Scientist: The target is a bacterial HEPN domain-containing protein: MNPESHRRVAERIERSLAVCRDDDWEMQIEAAMLAGTHWANYALHRHGVSEHGADIVHTSMLVVNTLRKYSIVEPDVLRALGEIEELRPLFVRGDVEGGRAAARHALTLLQQIGERARRAG

The starting binder is a nanobody: EVQLVESGGGLVKPGGSLRLSCAASGFTVSTSPMAWFRQAPGKEREFVSKIYSSGLLRYADSVKGRFTISRDNAKNSLYLQMNSLRAEDTAVYYCARDGFRGGPGLMIWGQGTLVTVSS

Co-folded model of the target and the binder:
């Protein structure tokens, strides 16, 4: 997907997040992961380190050398996306207490990813 | 060079308290996901507690309410305050950086500090 399509979809998801309720933490975490993934791909495409046909779906699916390559140019973006990704099996598919705090963490990370990604390239 | 050095382990009676420290070098603790794990003799290493980069806290059910994870930005250190200790808390405790040189699945470990809870 080209960088401008990633940016447009990420921003649309972020607008939807603005109307989520505090107790919608599963949806907030999933949306933060989806928007954060689009921002990460946007930044990586702008750096020229990833092909438009080779988008990240999950950081856990990247082979170590690819993850290292991307982390050289956007270490904070990849870290933050990985932190959001880790919340899903615990607070979305699992029943660990503290979903509201987890969603606030995910939204904070999404904001950091977006701010950094907008400066890429 | 990333290094983690644990300290503060020792012998303590049941019901007692102990504070573990982990001094980090080569990265900034305040912006990194950091965790404590433990390994009892003959058992697999198990999760104890985690602090995420923005301050979200997690605890294993077995320690919730008794242990507190924290960090000190000025000292670049991670802590585990352990209260109401029980015999089953006896283990080698490991500090870990969870994150970010090679992705979220790669941990960097300290050498461990022994905690013995015994009468």
């Amino acid at each position: 997907m080209n960088p401008e399509s990633h940016r447009r979809v990420a921003e649309r998801i972020e607008r939807s997040l603005a109307v989520c309720r505090d107790d919608d933490w599963e949806m907030q975490i999933e949306a933060a992961m989806l928007a954060g993934t689009h921002w990460a791909n946007y930044a990586l495409h702008r750096h020229g380190v990833s092909e438009h046909g080779a988008d990240i779906v999950h950081t856990s699916m990247l082979v170590v050398n690819t993850l290292r390559k991307y982390s050289i140019v956007e270490p904070d973006v990849l870290r933050a996306l990985g932190e959001i990704e880790e919340l899903r099996p615990l607070f979305v598919r699992g029943d660990v207490e503290g979903g509201r705090a987890a969603a606030r963490h995910a939204l904070t990370l999404l904001q950091q990813i977006g701010e950094r990604a907008r400066r890429a390239g | 060079e990333v290094q983690l050095v644990e300290s503060g382990g020792g012998l303590v009676k049941p019901g007692g308290s102990l504070r573990l420290s982990c001094a980090a070098s080569g990265f900034t603790v305040s912006t990194s996901p950091m965790a404590w794990f433990r390994q009892a003799p003959g058992k697999e290493r198990e999760f104890v507690s985690k602090i995420y980069s923005s301050g979200l806290l997690r605890y294993a059910d077995s320690v919730k309410g008794r242990f507190t994870i924290s960090r000190d930005n000025a000292k670049n250190s991670l802590y585990l305050q352990m209260n109401s200790l029980r015999a089953e808390d006896t283990a080698v405790y490991y500090c870990a950086r969870d994150g970010f040189r090679g992705g979220p699945g790669l941990m960097i470990w300290g050498q461990g500090t022994l905690v013995t809870v015994s009468s």

Where do they meet?

Colleague: On a mostly helical surface of the target. The binder's CDR2 faces target Glu83, Glu86, Leu87, Leu90 and His105, CDR1 touches Glu83, and CDR3 reaches Leu78 and Arg79. Numbering is sequential along each chain, not by an antibody scheme. All structures and binding effects here are computed predictions, not experimental measurements.

Scientist: What happens to binding if we go with Y52K?

Colleague: It is predicted to get much weaker. The binder's Tyr52, in CDR2, lies against target Glu83, Glu86, Leu87 and His105. Lysine might seem suited to the glutamates, but this candidate has no reliable pose. A flexible charged chain probably cannot replace the ring's broad surface.

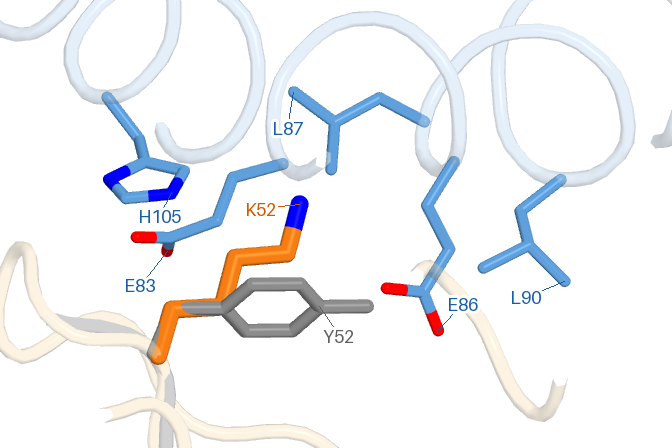
Y52K laid onto the earlier pose, with the old side chain gray, the new one orange, and target Glu83, Glu86, Leu87, Leu90 and His105 blue. Throughout, dashed lines are the polar contacts of just the one model drawn; some don't hold up in repeat predictions, and the text doesn't count them.

Scientist: Is binding worse or better with Y52N and G103W together?

Colleague: Far worse, by prediction. Asparagine removes the same ring, while tryptophan adds bulk in CDR3 where Gly103 only grazed target Leu67. Neither new residue can be placed with confidence, and their effects cannot be separated.

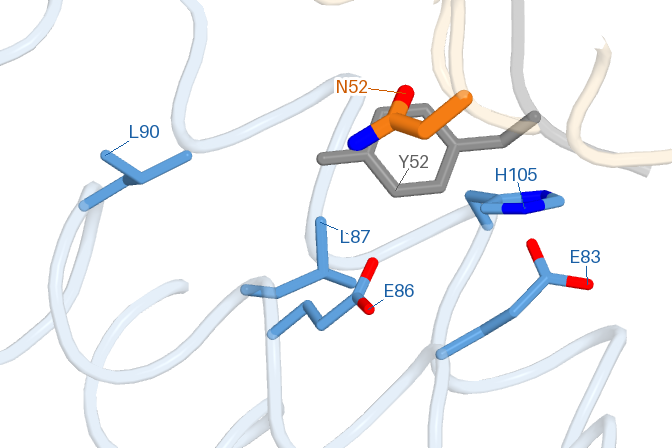
Y52N with target Glu83, Glu86, Leu87, Leu90 and His105.

Scientist: True or false: D98H would cost the binder some of its binding.

Colleague: True, and the predicted loss is large. Asp98 in CDR3 sits near target Glu86, so removing its negative charge looks helpful on paper. Yet the histidine candidate finds no convincing pose, and the contacts don't explain why.

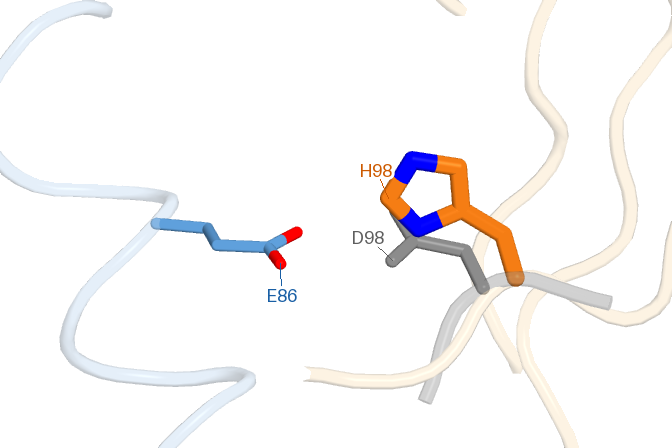
D98H with target Glu86.

Scientist: Classify the effect of S54D on binding as increased, decreased or unchanged.

Colleague: Sharply decreased in the model. Ser54 in CDR2 rests against target His105 and hydrogen-bonds to it. With aspartate the docking becomes uncertain, perhaps because a charge is costly to shield from water there.

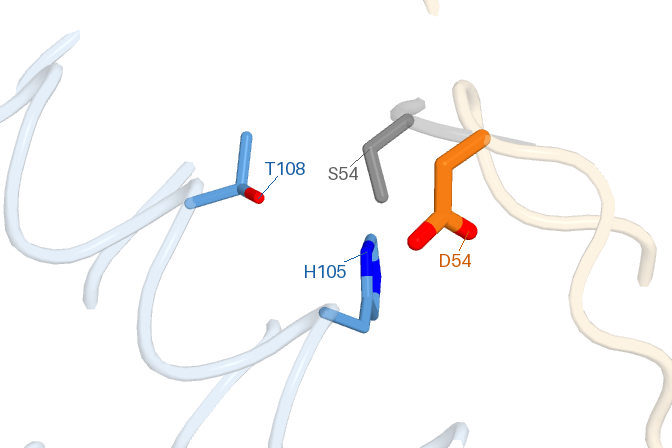
S54D with target His105 and Thr108.

Scientist: Describe the change in predicted affinity from P33A with F100Y.

Colleague: Predicted affinity falls. Pro33 in CDR1 touches target Glu83, and Phe100 in CDR3 leans on target Leu78 and Arg79. The mutations shrink the first side chain and give the second a polar hydroxyl. Either could be responsible, and there is no dependable pose to consult. The starting design remains the running best.

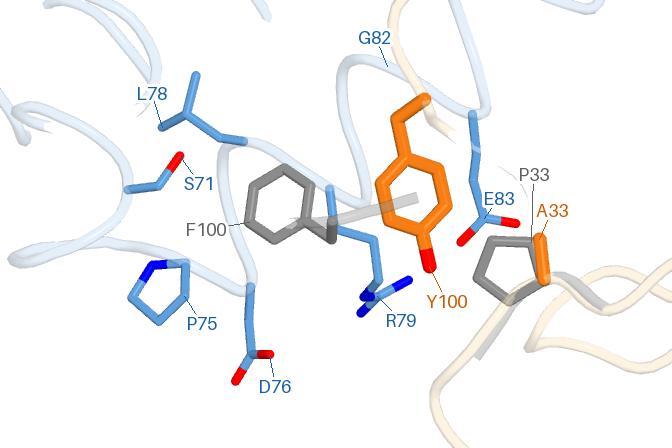
P33A and F100Y laid onto the earlier pose, with target residues including Leu78, Arg79 and Glu83.

Scientist: After G103F, how well does this binder bind?

Colleague: Better than before, the prediction says. Glycine skimmed target Leu67, and phenylalanine only brushes Val64, so direct contact explains little. Elsewhere, binder Thr31 gains a backbone hydrogen bond to target Arg79, and binder Arg101 settles against target Gly82 and Glu85. Binder Tyr52 and Phe100 lose touch with target Leu87 and Arg79, respectively. Replacing a flexible glycine may shift how the loops sit. This candidate becomes the running best.

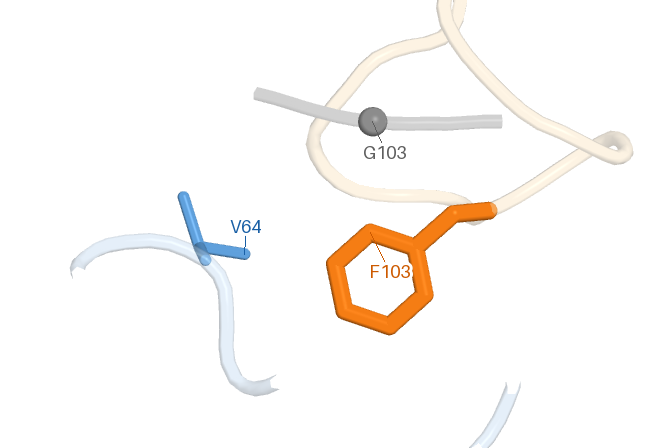
G103F with target Val64, the old binder laid onto the new pose.

Scientist: What happens if we go with Y52F and F103L?

Colleague: Nothing much; predicted binding is roughly unchanged. Phe52 lacks the hydroxyl that Tyr52 now uses to hydrogen-bond to target Glu86, but it keeps the ring contacts and adds Leu87. Leu103 lightly meets target Leu67, while binder Arg101 and Leu106 pick up target Ser60 and Arg68, respectively. Gains and losses may cancel, and neither mutation is kept.

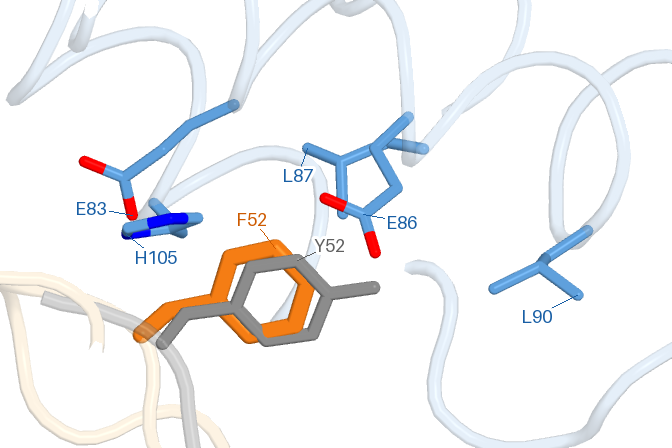
Y52F with target Glu83, Glu86, Leu87, Leu90 and His105.

Scientist: Is binding worse or better with T31Y and L56W?

Colleague: It is expected to be much worse. Thr31 in CDR1 has that backbone bond to target Arg79, and Leu56 in CDR2 fits against target Ala101, Ala102 and His105. With large aromatics at both positions, no clear pose emerges. Crowding is plausible at either one.

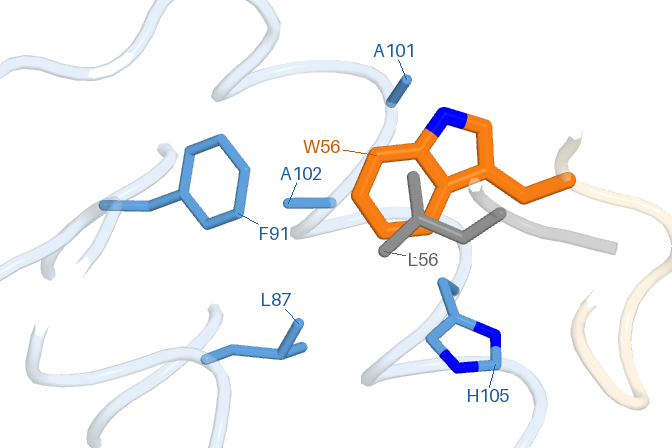
L56W with target Leu87, Phe91, Ala101, Ala102 and His105.

Scientist: True or false: L56Y alone would cost some binding.

Colleague: True, much of the predicted binding is lost. Leucine's fit against the target's alanines and His105 gives way to an uncertain placement. Alanines let a partner come close to the helix, which probably suits a compact branched chain better than a long, rigid ring.

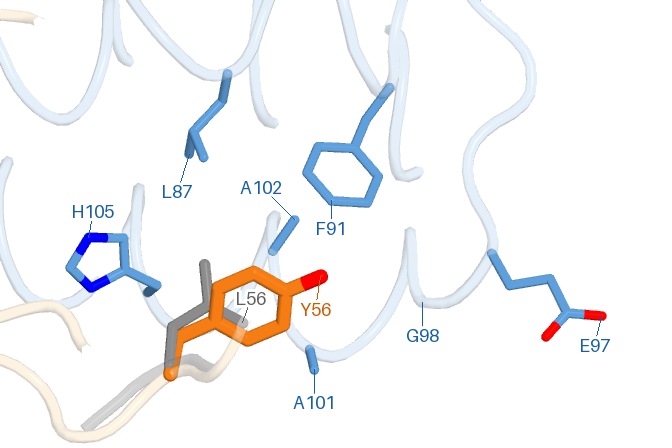
L56Y laid onto the earlier pose, with target residues including Phe91, Ala101, Ala102 and His105.

Scientist: How would you classify the effect of S54L on binding?

Colleague: Increased, according to the model. The binder gives up serine's hydrogen bond to target His105, but leucine still lies against that ring and extends to Thr108 and Leu109. Binder Arg101 also gains contact with target Ser60. Covering more nonpolar surface along the helix seems to outweigh the lost bond. S54L joins G103F in the running best.

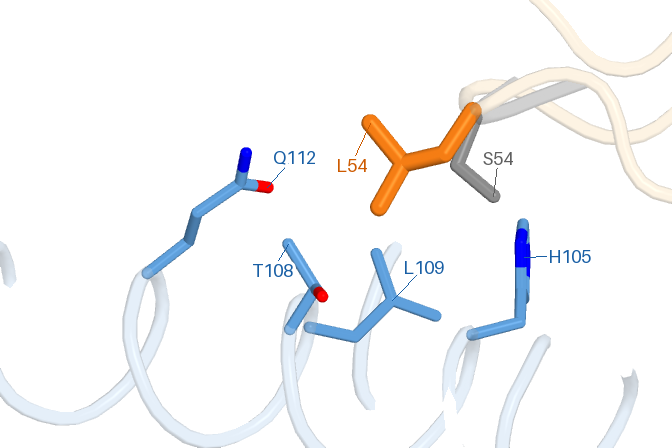
S54L with target His105, Thr108, Leu109 and Gln112.

Scientist: Describe what G99L does to predicted affinity.

Colleague: It holds steady. Gly99 in CDR3 has no consistent target contact, and leucine hardly reaches Arg79. Hydrogen bonds appear from binder Arg101 to target Thr59 and from binder Gly105, through the backbone, to target Arg68, while binder Leu56 loses target Ala101. Extra contacts need not bring a net benefit, and Gly99 stays.

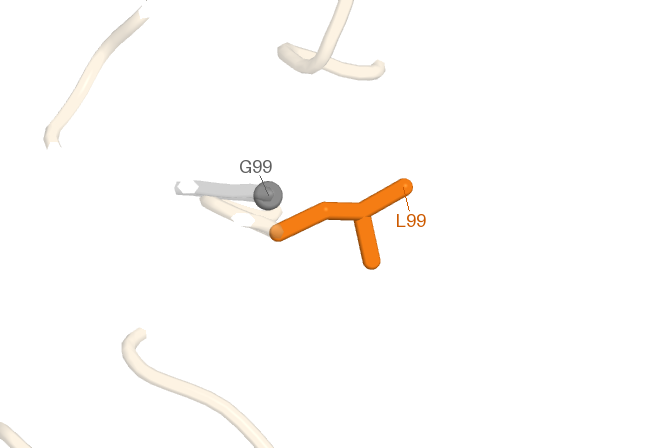
G99L, with no target residue close enough to be drawn.

Scientist: After P33V and R101P, how well does it bind?

Colleague: Far better than before, by prediction. Pro33 touched target Arg79 and Glu83, and valine keeps only Glu83. In CDR3, Arg101 lay against target Ser60, Gly82 and Glu85, forming a salt bridge with the last, whereas proline sits on Gly82, Glu83 and Glu86. Binder Phe100 regains target Arg79, and binder Phe103 gains target Thr59 and Ser60. Proline may stiffen the loop in a shape that seats both rings, though neither mutation is tested alone. Both enter the running best.

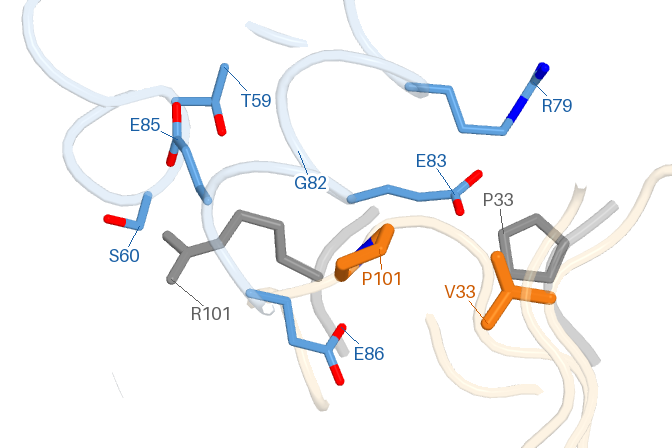
P33V and R101P with target residues including Arg79, Gly82, Glu83, Glu85 and Glu86.

Scientist: What happens to binding with Y52L and P101W?

Colleague: It gets much weaker in the model. Leu52 only skims target Glu83, Glu86 and Leu87, and cannot make tyrosine's hydrogen bond. Trp101 meets target Glu85 and Glu86 but leaves Gly82 and Glu83. Binder Phe103 also loses target Thr59 and Ser60, and binder Leu56 loses target Ala101. Both loops appear to loosen, with each mutation's share unknown.

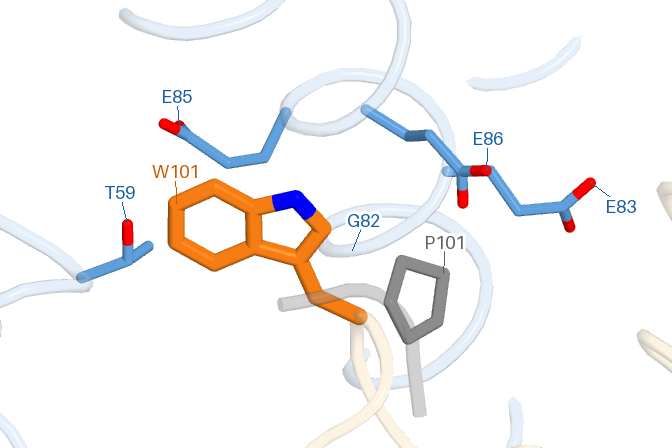
P101W with target Thr59, Gly82, Glu83, Glu85 and Glu86.

Scientist: Is binding worse or better with L54G?

Colleague: The prediction is far worse. Leucine covered target His105, Thr108 and Leu109, while glycine scarcely reaches His105. Binder Tyr52 gains contact with that histidine, apparently too little to compensate. Glycine may also make CDR2 floppier.

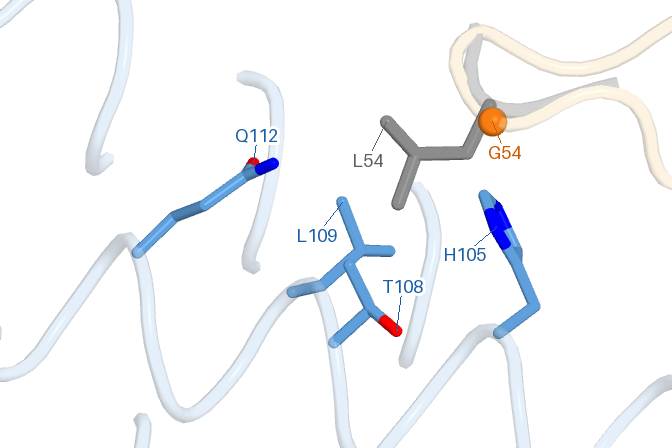
L54G with target His105, Thr108, Leu109 and Gln112.

Scientist: True or false: Y52W with L54D would cost binding.

Colleague: True, with a large computed loss. Trp52 keeps tyrosine's contacts, including a hydrogen bond to target Glu86, and adds Leu90 and His105. Asp54 hydrogen-bonds to target His105 but abandons Thr108 and Leu109, and binder Ser53 loses its backbone bond to target Glu83. The earlier S54D result makes aspartate a suspect, without clearing tryptophan.

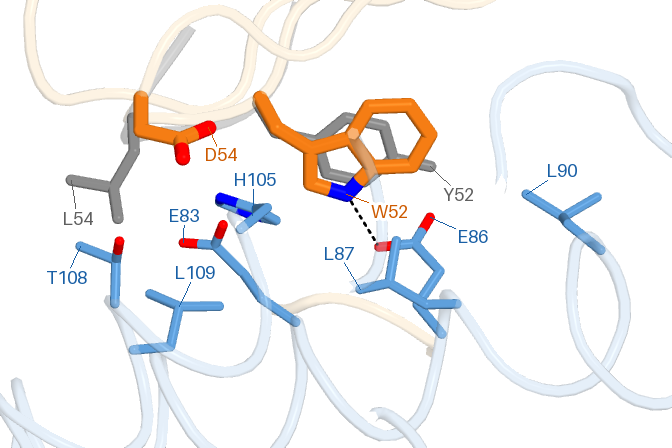
Y52W and L54D with target residues including Glu83, Glu86, His105, Thr108 and Leu109.

Scientist: Classify binding with Y52F and L56Y: increased, decreased or unchanged?

Colleague: Greatly decreased, as modelled. Phe52 loses the hydrogen bond to target Glu86 and picks up His105. Tyr56 keeps leucine's partners and adds target Leu87 and Phe91. Binder Gly99 gains a backbone bond to target Arg79, but binder Arg97 now sits near that same positive charge. The contacts don't readily explain so large a drop, although it agrees with L56Y alone.

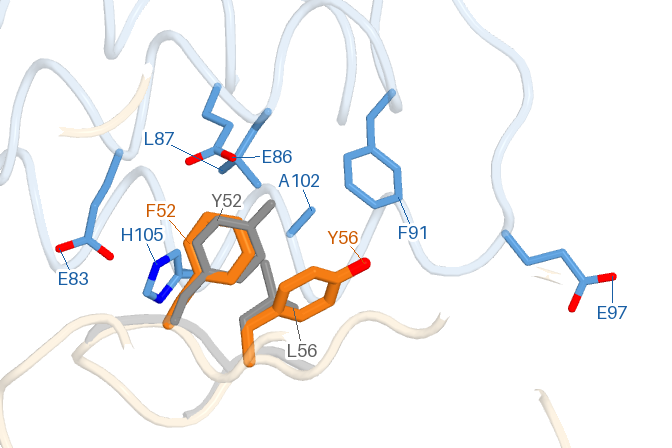
Y52F and L56Y with target residues including Glu86, Leu87, Phe91, Ala102 and His105.

Scientist: Describe the change in predicted affinity from V33K.

Colleague: It falls. Lysine trades valine's contact with target Glu83 for a salt bridge to Glu86. Meanwhile binder Phe100 and Phe103 both lose target Thr59, and binder Pro101 loses target Glu83. The long CDR1 side chain seems to disturb CDR3 packing more than the charge pair repays.

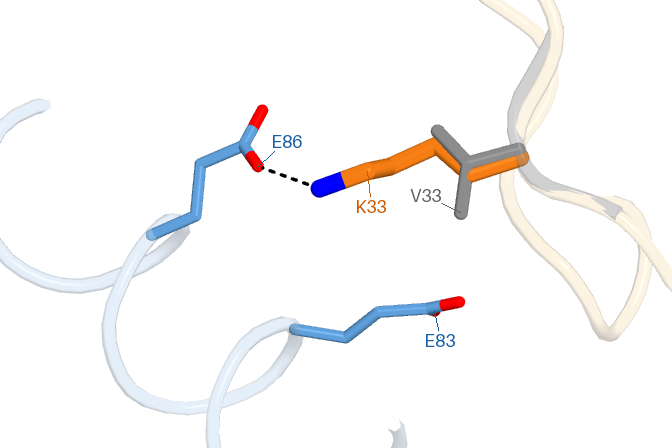
V33K with target Glu83 and Glu86.

Scientist: After L54S, how well does the binder bind?

Colleague: It is expected to bind less well. Serine restores the hydrogen bond to target His105, and binder Tyr52 also touches that histidine, but contact with target Thr108 and Leu109 disappears. This mirrors S54L and suggests that nonpolar coverage still matters after the changes at binder positions 33 and 101.

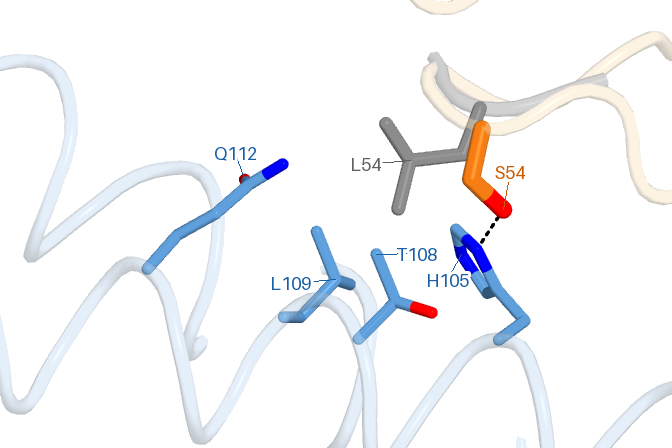
L54S with target His105, Thr108, Leu109 and Gln112.

Scientist: What happens to binding if we go with K50N?

Colleague: Predicted binding gets weaker. Lys50 in CDR2 forms a salt bridge with target Glu86, while the shorter, neutral asparagine makes no lasting contact. Binder Tyr52 loses its hydrogen bond to that glutamate too. Target Arg79 gains a backbone bond from binder Gly99, but also a like-charged neighbor in binder Arg97. Lysine probably both offsets the glutamate's charge and helps position it for the tyrosine.

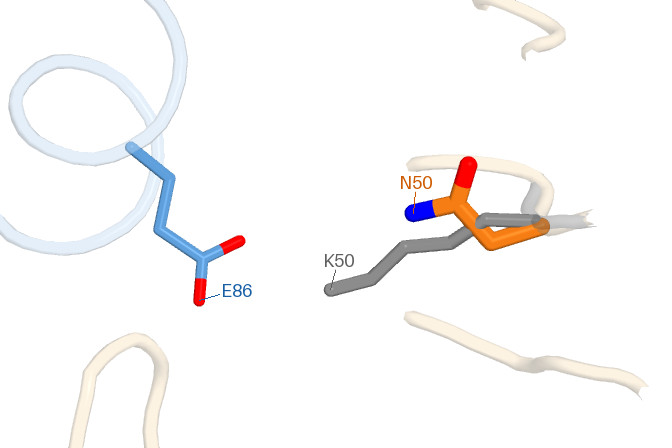
K50N with target Glu86.

Scientist: Which candidate is best overall?

Colleague: The one carrying P33V, S54L, R101P and G103F. Its interface is confidently modelled, and it is predicted to bind far better than the start. Its sequence is: EVQLVESGGGLVKPGGSLRLSCAASGFTVSTSVMAWFRQAPGKEREFVSKIYSLGLLRYADSVKGRFTISRDNAKNSLYLQMNSLRAEDTAVYYCARDGFPGFPGLMIWGQGTLVTVSS

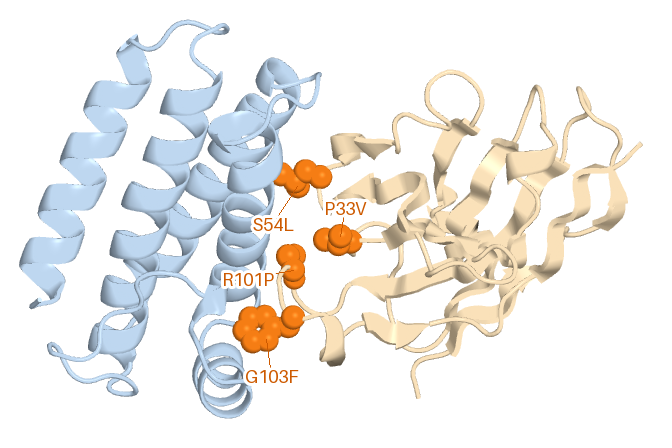
The whole final complex, with the target pale blue, the binder pale orange, and side chains that differ from the start as orange spheres.

Scientist: So what does this target want from a binder?

Colleague: The predictions favor close nonpolar packing around a few polar anchors. In CDR2, Lys50 and Tyr52 engage target Glu86, and Ser53 hydrogen-bonds to target Glu83. Binder position 52 seems to need a ring, with phenylalanine tolerated in one pairing. Leucine is favored at 54, covering target His105, Thr108 and Leu109, and at 56, against target Ala101 and Ala102.

Binder Val33 and Pro101 are favored as a pair beside target Glu83. With them, binder Phe100 lies over target Leu67, Leu78 and Arg79, and binder Phe103 over target Thr59, Ser60, Leu62, Val64 and Leu67.

The predictions argue against losing the binder's ring at 52, shrinking 54 or making it acidic, putting a large aromatic at 56, and removing the charge at 50. They also caution against judging by charge alone: lysine at 33 adds a salt bridge and histidine at 98 removes an apparent repulsion, yet both lower predicted binding.